Mutating a nanobody against Lysobacter PqqD

The starting design is a nanobody that sits against the helices of its target, the pyrroloquinoline quinone biosynthesis peptide chaperone PqqD from Lysobacter, and reaches an adjoining strand and loop. The structures and binding effects described here, however plausible, are computed rather than measured.

Target sequence: MATLTPSSVLRLASGVRLCRDVVRGQWVLLAPERVIELDDIAYEVLARLDGQGDINSLVALLSRDFQADPSQISDDVMELLDVLHGKQLLCK

Starting nanobody: QVQLVESGGGLVQAEGSLRLSCLVSGDISNSVYMGWYRQAPGKQREFVARIWSSGRTEYADSVRGRFTISKDNSKKTLYLQMGSLQPEDTAVYYCRLGLPDDYWGQGTQVTVSS

Here is the predicted structure of the unmutated complex.
Amino acid sequence: MATLTPSSVLRLASGVRLCRDVVRGQWVLLAPERVIELDDIAYEVLARLDGQGDINSLVALLSRDFQADPSQISDDVMELLDVLHGKQLLCK
Amino acid sequence: QVQLVESGGGLVQAEGSLRLSCLVSGDISNSVYMGWYRQAPGKQREFVARIWSSGRTEYADSVRGRFTISKDNSKKTLYLQMGSLQPEDTAVYYCRLGLPDDYWGQGTQVTVSS
């Protein structure tokens, strides 16, 4: 199976949505027949997936918004996206 | 499946120290990061510390400089060394494997008395 590359463009897979759980005060990922609680970092990454920018642009957005060095976070972000894509929570 | 078992909690006086452990059973190869969260009575669960598979660490501002997260892959154990403890650190502490595998432990109580 081909892995993601920095030029890959991703969006949430069909039937998968970000939702605010107002009662619990947290973000969740709604998927068919399951709800996944999101921690802060997972939400921030997923909220920036728009299906148009590539992973390089996503890392740049995260680096700007969190004042982080892109080289320090890029491998972590790529690993997270690769695992979510392999779990079919993301698609191209 | 993965099980997470926290230990090391207890009652400690202010300015004291505790070391929490989280023993992970099962396959953790898919976990991109691990971390500690805490929840005081009547409050929402809050982030404490995170360690990425790369070794990079992050801390909540309220604990930076006082707490240290670490892991020992050979023992499948995540640690939280807590120093200079204050009463506001009183909470149930949970370890977590981060997304995509949303696993939580059952928690260990930490109580800091003045």
């Amino acid at each position: 199976m081909a892995t993601l590359t920095p030029s890959s463009v991703l969006r949430l897979a069909s039937g998968v949505r970000l939702c605010r759980d107002v009662v619990r005060g947290q973000w969740v990922l709604l998927a068919p027949e399951r709800v996944i609680e999101l921690d802060d970092i997972a939400y921030e990454v997923l909220a920036r997936l728009d299906g148009q920018g590539d992973i390089n642009s996503l890392v740049a957005l995260l680096s700007r918004d969190f004042q982080a060095d892109p080289s320090q976070i890029s491998d972590d972000v790529m690993e997270l996206l690769d695992v979510l894509h392999g779990k079919q929570l993301l698609c191209k | 499946q993965v099980q997470l078992v926290e230990s090391g909690g207890g009652l400690v006086q202010a300015e004291g120290s505790l070391r929490l452990s989280c023993l992970v059973s099962g396959d953790i190869s898919n976990s991109v990061y691990m971390g500690w969260y805490r929840q005081a009575p009547g409050k929402q669960r809050e982030f404490v510390a995170r360690i990425w598979s790369s070794g990079r660490t992050e801390y909540a501002d309220s604990v930076r400089g006082r707490f240290t997260i670490s892991k020992d892959n050979s023992k499948k154990t995540l640690y939280l060394q807590m120093g200079s403890l204050q009463p506001e650190d009183t909470a149930v502490y949970y370890c977590r494997l981060g997304l995509p595998d949303d696993y939580w432990g059952q928690g260990t109580q930490v109580t800091v008395s003045s």

Numbering is sequential along each chain, not an antibody scheme, and residues belong to the binder unless marked as the target's.

The site is largely acidic. Y33, Y37 and R96 meet target D39, while framework R45 and R50 pair with target E37 and D40. In CDR2, S53 hydrogen-bonds to target E79, S54 and R56 engage target D76, and W52 rests against target I41. V32 in CDR1 and L99 and P100 in CDR3 cover a hydrophobic patch around target L80 and V83. D101 pairs with target K87, and D102 lies near the like charge of target E37. Each candidate is made from and compared with the best design so far, called the reference.

Q: Does S53->N/P100->L impair binding to the target?

A: No, it improves predicted binding, and both mutations carry forward. N53 keeps the hydrogen bond to target E79 and lies more snugly against it. Leucine at 100 trades target V83 and K87 for the hydrophobic target pair I36 and L84, while W52 gains target L80. Either mutation could be responsible.

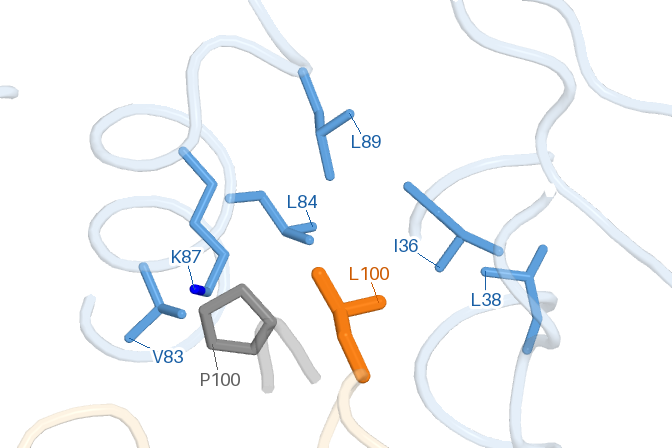
P100->L near target I36, V83, L84 and K87, with the old side chain gray, the new one orange and target residues blue. Dashes in these pictures mark polar contacts in a single prediction; the description keeps to bonds found in a majority of the models.

Q: Would N30->D/L100->A be a stronger or a weaker candidate for binding?

A: Stronger, by prediction, and it becomes the reference. N30 only grazes target V83 and K87, whereas D30 forms a salt bridge with that lysine. A100 gives up leucine's contacts, and L99 leaves target A42. The new charge pair may outweigh these losses, though neither mutation is tested alone.

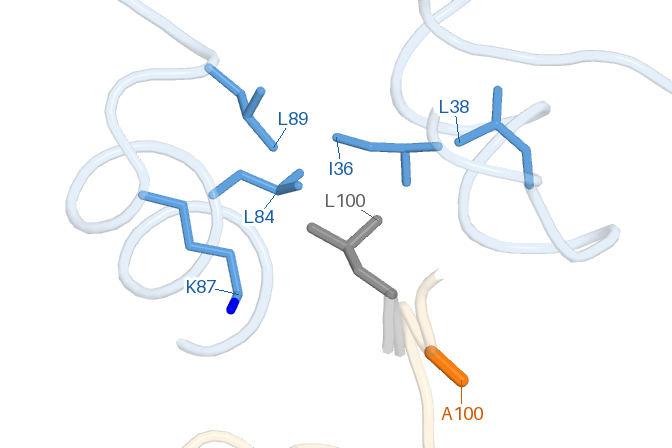
L100->A near target I36, L84 and K87.

Q: Any binding penalty from A100->V?

A: Yes, a predicted penalty, so A100 stays. Valine reaches target I36 and K87, where alanine has no lasting contact. Elsewhere R50 gains a salt bridge to target D39, but Y33 loses target I41 and R45 approaches the positive target R24. These wider shifts may cost more than the added contacts return.

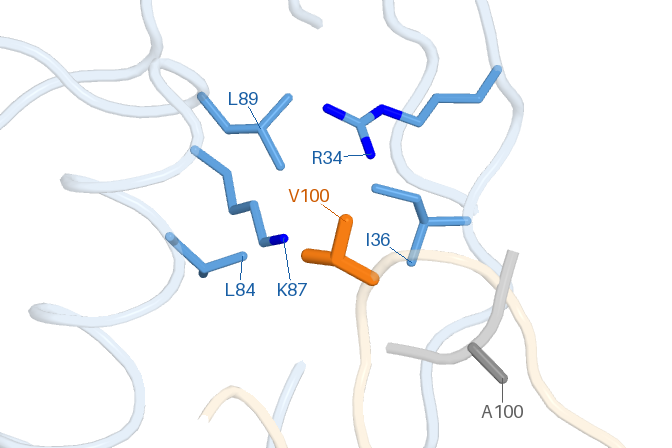
A100->V near target I36, L84 and K87, with the designs superposed.

Q: Does R56->Q/D102->N compromise recognition of the target?

A: Yes, modelled recognition is compromised, and the reference stands. N102 replaces a like-charge encounter with hydrogen bonds to the backbone of target V35 and E37. However, Q56 loses arginine's salt bridge to target D76 and its close fit against target Q72 and I73, which plausibly outweighs that gain. R50 also switches its salt bridge from target D40 to D39.

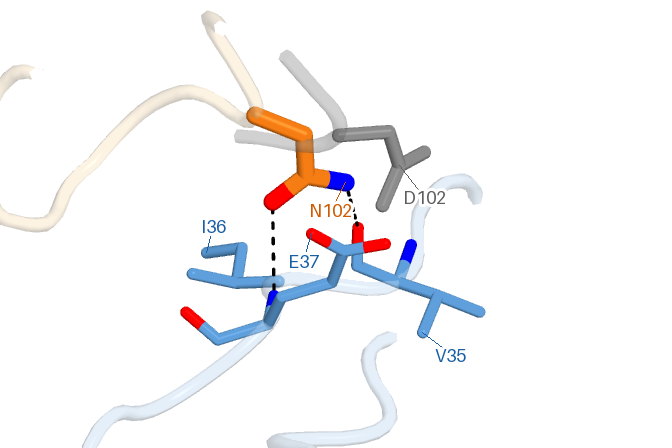
D102->N beside target V35, I36 and E37.

Q: Does S54->D/L99->F impair binding?

A: Yes, predicted binding is severely impaired, and neither mutation is kept. In the reference, S54 hydrogen-bonds to target D76 and L99 lies against target L80 and L84. The candidate cannot be placed reliably, so repulsion between aspartates and crowding by phenylalanine are only possibilities.

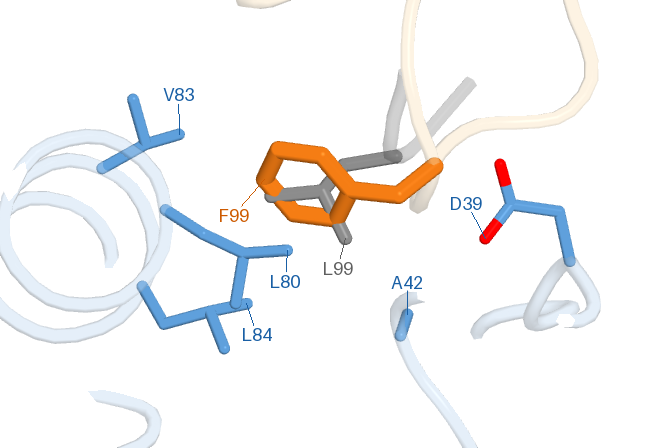
L99->F near target A42, L80 and L84.

Q: Would N53->S/T57->I make a stronger or a weaker binder?

A: Weaker, the prediction suggests, so it is set aside. Serine, like asparagine, hydrogen-bonds to target E79, and neither residue at 57 holds a contact. Q44 even gains a hydrogen bond to the backbone of target G25. The contacts do not explain the decline.

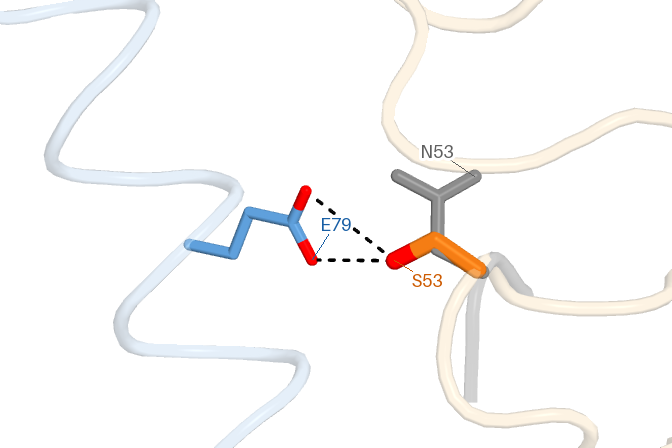
N53->S beside target E79.

Q: Any binding penalty from N53->S alone?

A: Yes, a large predicted penalty, so N53 stays. This isolates a preference for asparagine, although both side chains hydrogen-bond to target E79. The longer amide may offer better geometry, but the contacts explain neither the penalty nor why it is milder alongside T57->I.

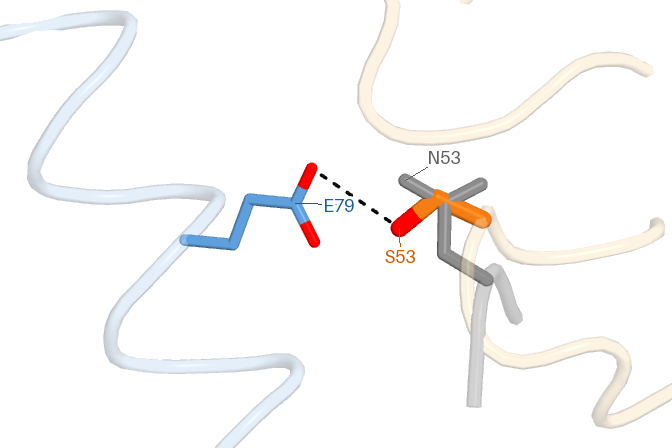
N53->S with target E79.

Q: Does S54->G/D102->E compromise recognition?

A: Yes, predicted recognition suffers badly, and both are dropped. The longer E102 reaches a salt bridge with target R24, but glycine has no hydroxyl to offer target D76, and R56 loses target Q72. Loosening CDR2 may cost more than the new charge pair supplies.

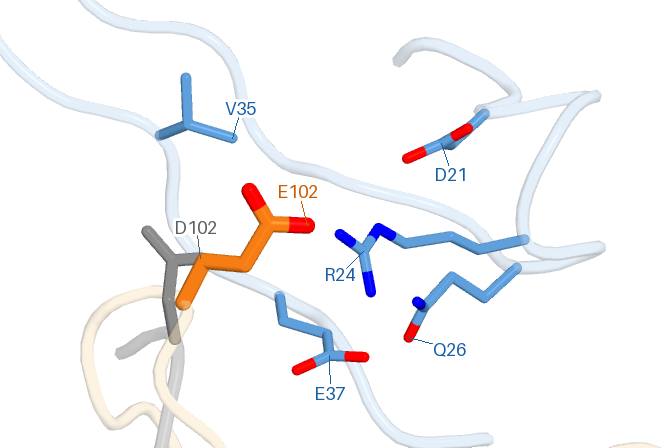
D102->E near target R24, V35 and E37.

Q: Does G98->P impair binding?

A: No, it improves predicted binding, and P98 joins the reference. Glycine scarcely reaches target D39, whereas the proline ring rests against it. Neighbouring L99 shifts from target L84 to target A42. Proline also restricts the backbone, so the gain may combine added contact with a steadier CDR3.

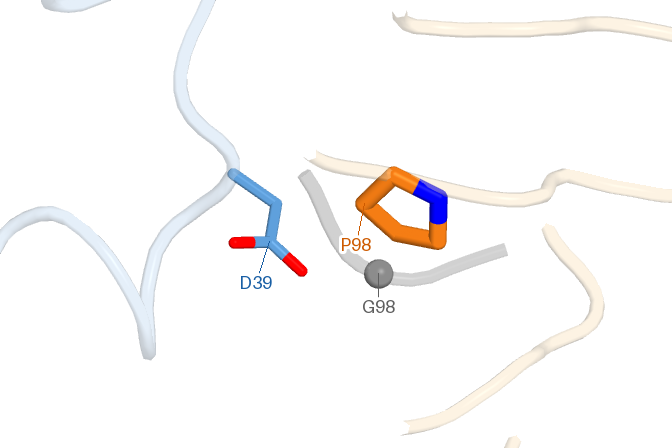
G98->P beside target D39.

Q: Would Y33->H/R50->F be a stronger or a weaker candidate?

A: Far weaker in the prediction, with no dependable placement, and it is discarded. In the reference, Y33 hydrogen-bonds to target D39, R50 bridges target D39 and D40, and both touch target I41. Phenylalanine cannot pair with those acids and histidine is shorter than tyrosine, so either could undermine this cluster.

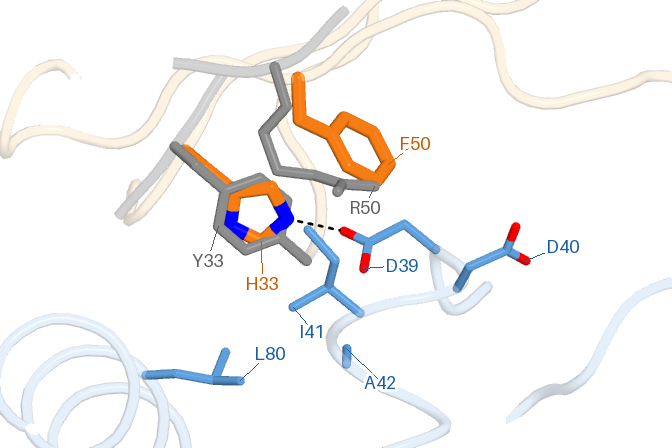
Y33->H/R50->F near target D39, D40 and I41.

Q: Any binding penalty from Y33->S/N53->D?

A: Yes, a heavy predicted penalty, and the reference holds. The new arrangement is uncertain. Serine is probably too short to replace tyrosine against target D39 and I41, while aspartate puts a negative charge where asparagine hydrogen-bonds to target E79.

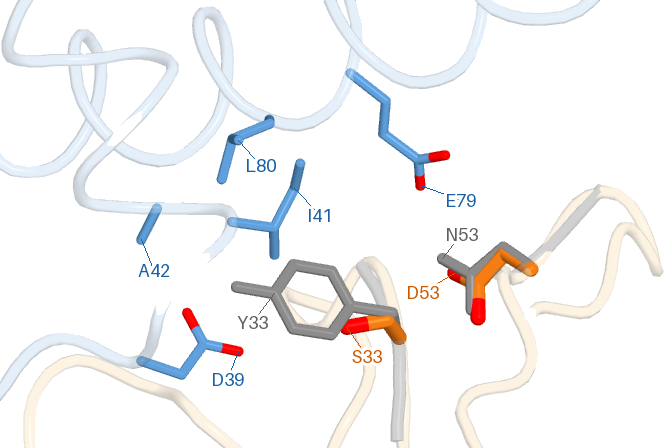
Y33->S/N53->D overlaid on the reference pose, near target D39, I41 and E79.

Q: Does W52->M/L99->K compromise recognition?

A: Yes, computed recognition falls sharply, and neither is retained. The reference sets W52 against target I41 and D76, and L99 against target A42 and L80. With no trustworthy new pose, one can only suspect the loss of a broad ring or the cost of a charge on a hydrophobic patch.

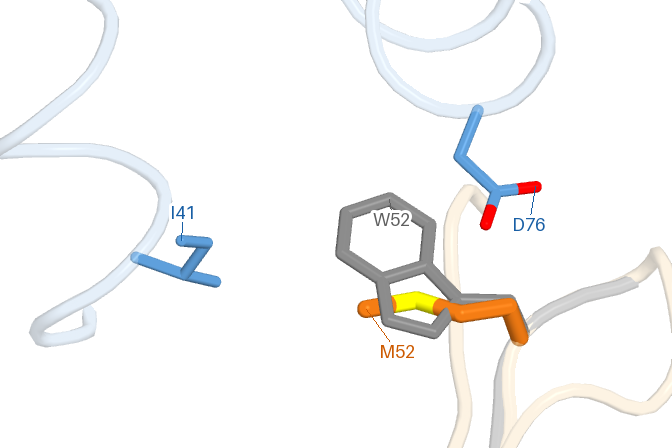
W52->M overlaid on the reference pose, near target I41 and D76.

Q: Does V32->M/D102->T impair binding?

A: Yes, predicted binding is greatly impaired, leaving the reference unchanged. Threonine removes a like charge near target E37, but methionine may be too long for valine's place against target E79, L80 and V83. The modelled complex is too uncertain to confirm this.

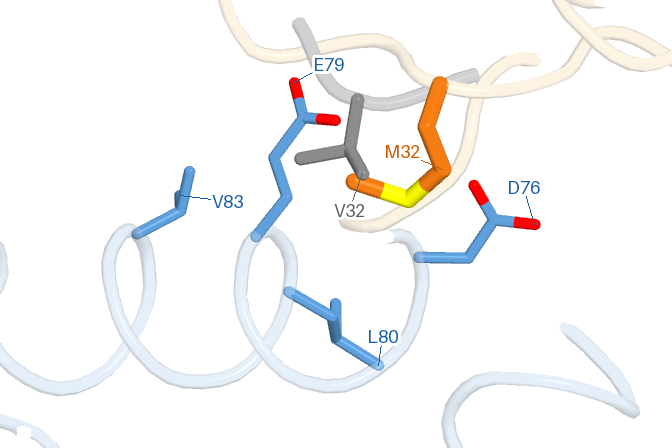
V32->M near target E79, L80 and V83.

Q: Would R96->P/L99->Q bind more strongly or more weakly?

A: Much more weakly, by prediction, so it goes no further. P96 loses arginine's contact with target D39, and P98 lets go of it too. Polar Q99 leaves target A42 and L80 and merely brushes target I36, L84 and K87. CDR3 appears to lose its seat, through altered shape, lost hydrophobic contact or both.

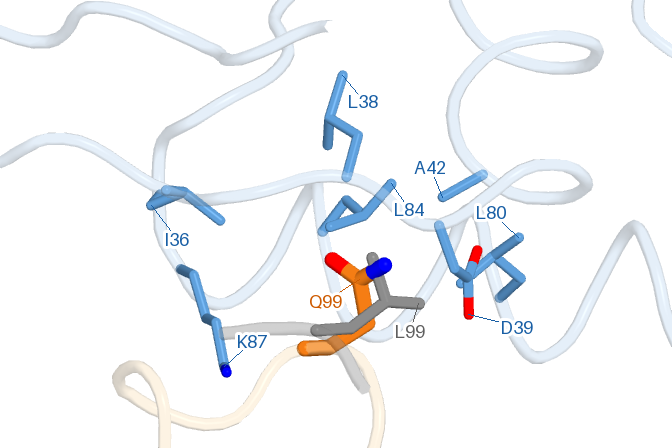
L99->Q near target I36, A42, L80 and L84.

Q: Any binding penalty from W52->R/D102->Y?

A: Yes, a steep predicted penalty, and neither carries forward. Arginine could in principle pair with target D76, but may cover target I41 less well than tryptophan. Tyrosine removes a charge near target E37 while adding bulk. No reliable pose emerges to show which matters.

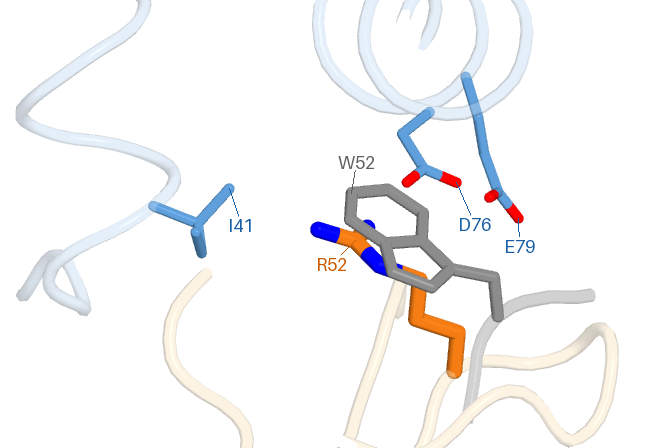
W52->R near target I41, D76 and E79.

Q: Does V32->I/N53->D compromise recognition?

A: Yes, predicted recognition is badly compromised, and the reference remains. The placement is again doubtful. Isoleucine may crowd valine's spot by target L80 and V83, and D53 may repel target E79. Both candidates containing D53 fare very poorly, though neither isolates it.

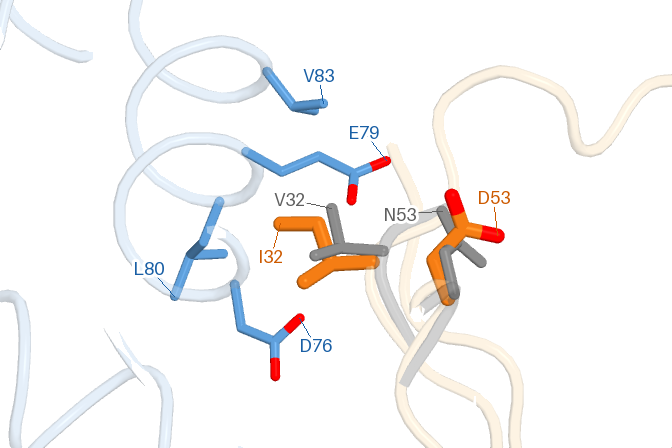
V32->I/N53->D overlaid on the reference pose, near target E79, L80 and V83.

Q: Does Y33->L/D102->E impair binding?

A: Yes, predicted binding is impaired, and the pair is not adopted. L33 loses tyrosine's hydrogen bond and only skims target D39 and I41, while E102 finds no stable partner. Y37 gains a hydrogen bond to target D39, R96 moves to pair with target E37, and L99 slides from target A42 to L84. These adjustments apparently fail to cover the losses.

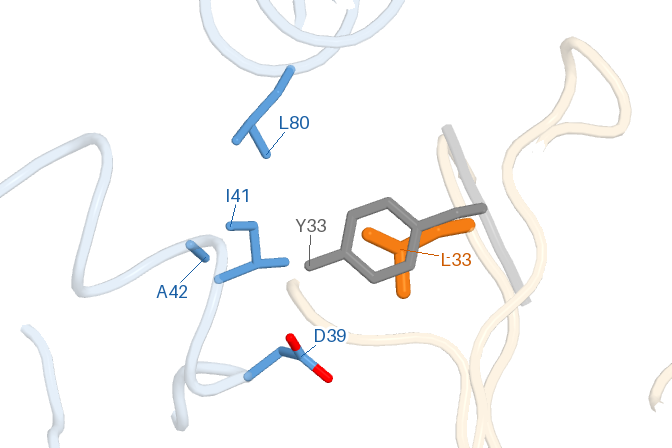
Y33->L near target D39 and I41.

The best design overall carries N30->D/S53->N/G98->P/P100->A. It is predicted to bind far better than the start, with a confidently modelled interface in which A100 now touches target K87.

Final nanobody: QVQLVESGGGLVQAEGSLRLSCLVSGDISDSVYMGWYRQAPGKQREFVARIWNSGRTEYADSVRGRFTISKDNSKKTLYLQMGSLQPEDTAVYYCRLPLADDYWGQGTQVTVSS

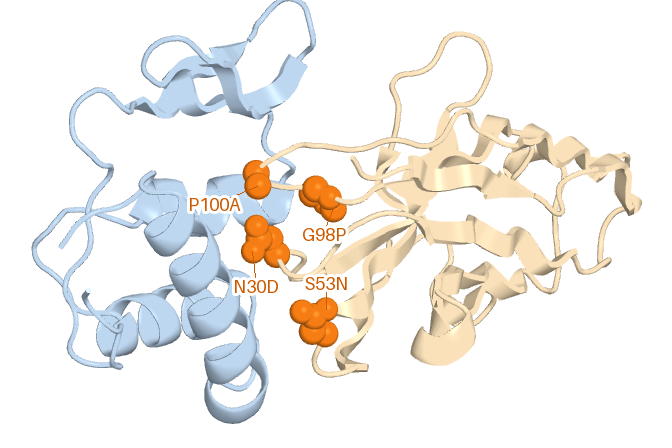
The final complex, with the target pale blue, the binder pale orange and side chains that differ from the start as orange spheres.

Against this target, the predictions favor hydrogen-bond donors and positive charges facing the acids: Y33 and R50 at target D39 and D40, S54 and R56 at target D76, and N53 at target E79. An acid fits at position 30, opposite target K87. Hydrophobic cover comes from compact V32 at target L80 and V83, aromatic W52 at target I41, and L99 at target A42 and L80, while R96 and P98 rest against target D39.

The clearest preferences, from single mutations, are asparagine over serine at 53, proline over glycine at 98 and alanine over valine at 100. Paired mutations argue more tentatively against acids at 53 or 54, polar or bulkier residues at 99, larger ones at 32, and replacing the rings at 33 and 52. The predictions also favor keeping the contacts to target D76 over trading them for new ones at position 102.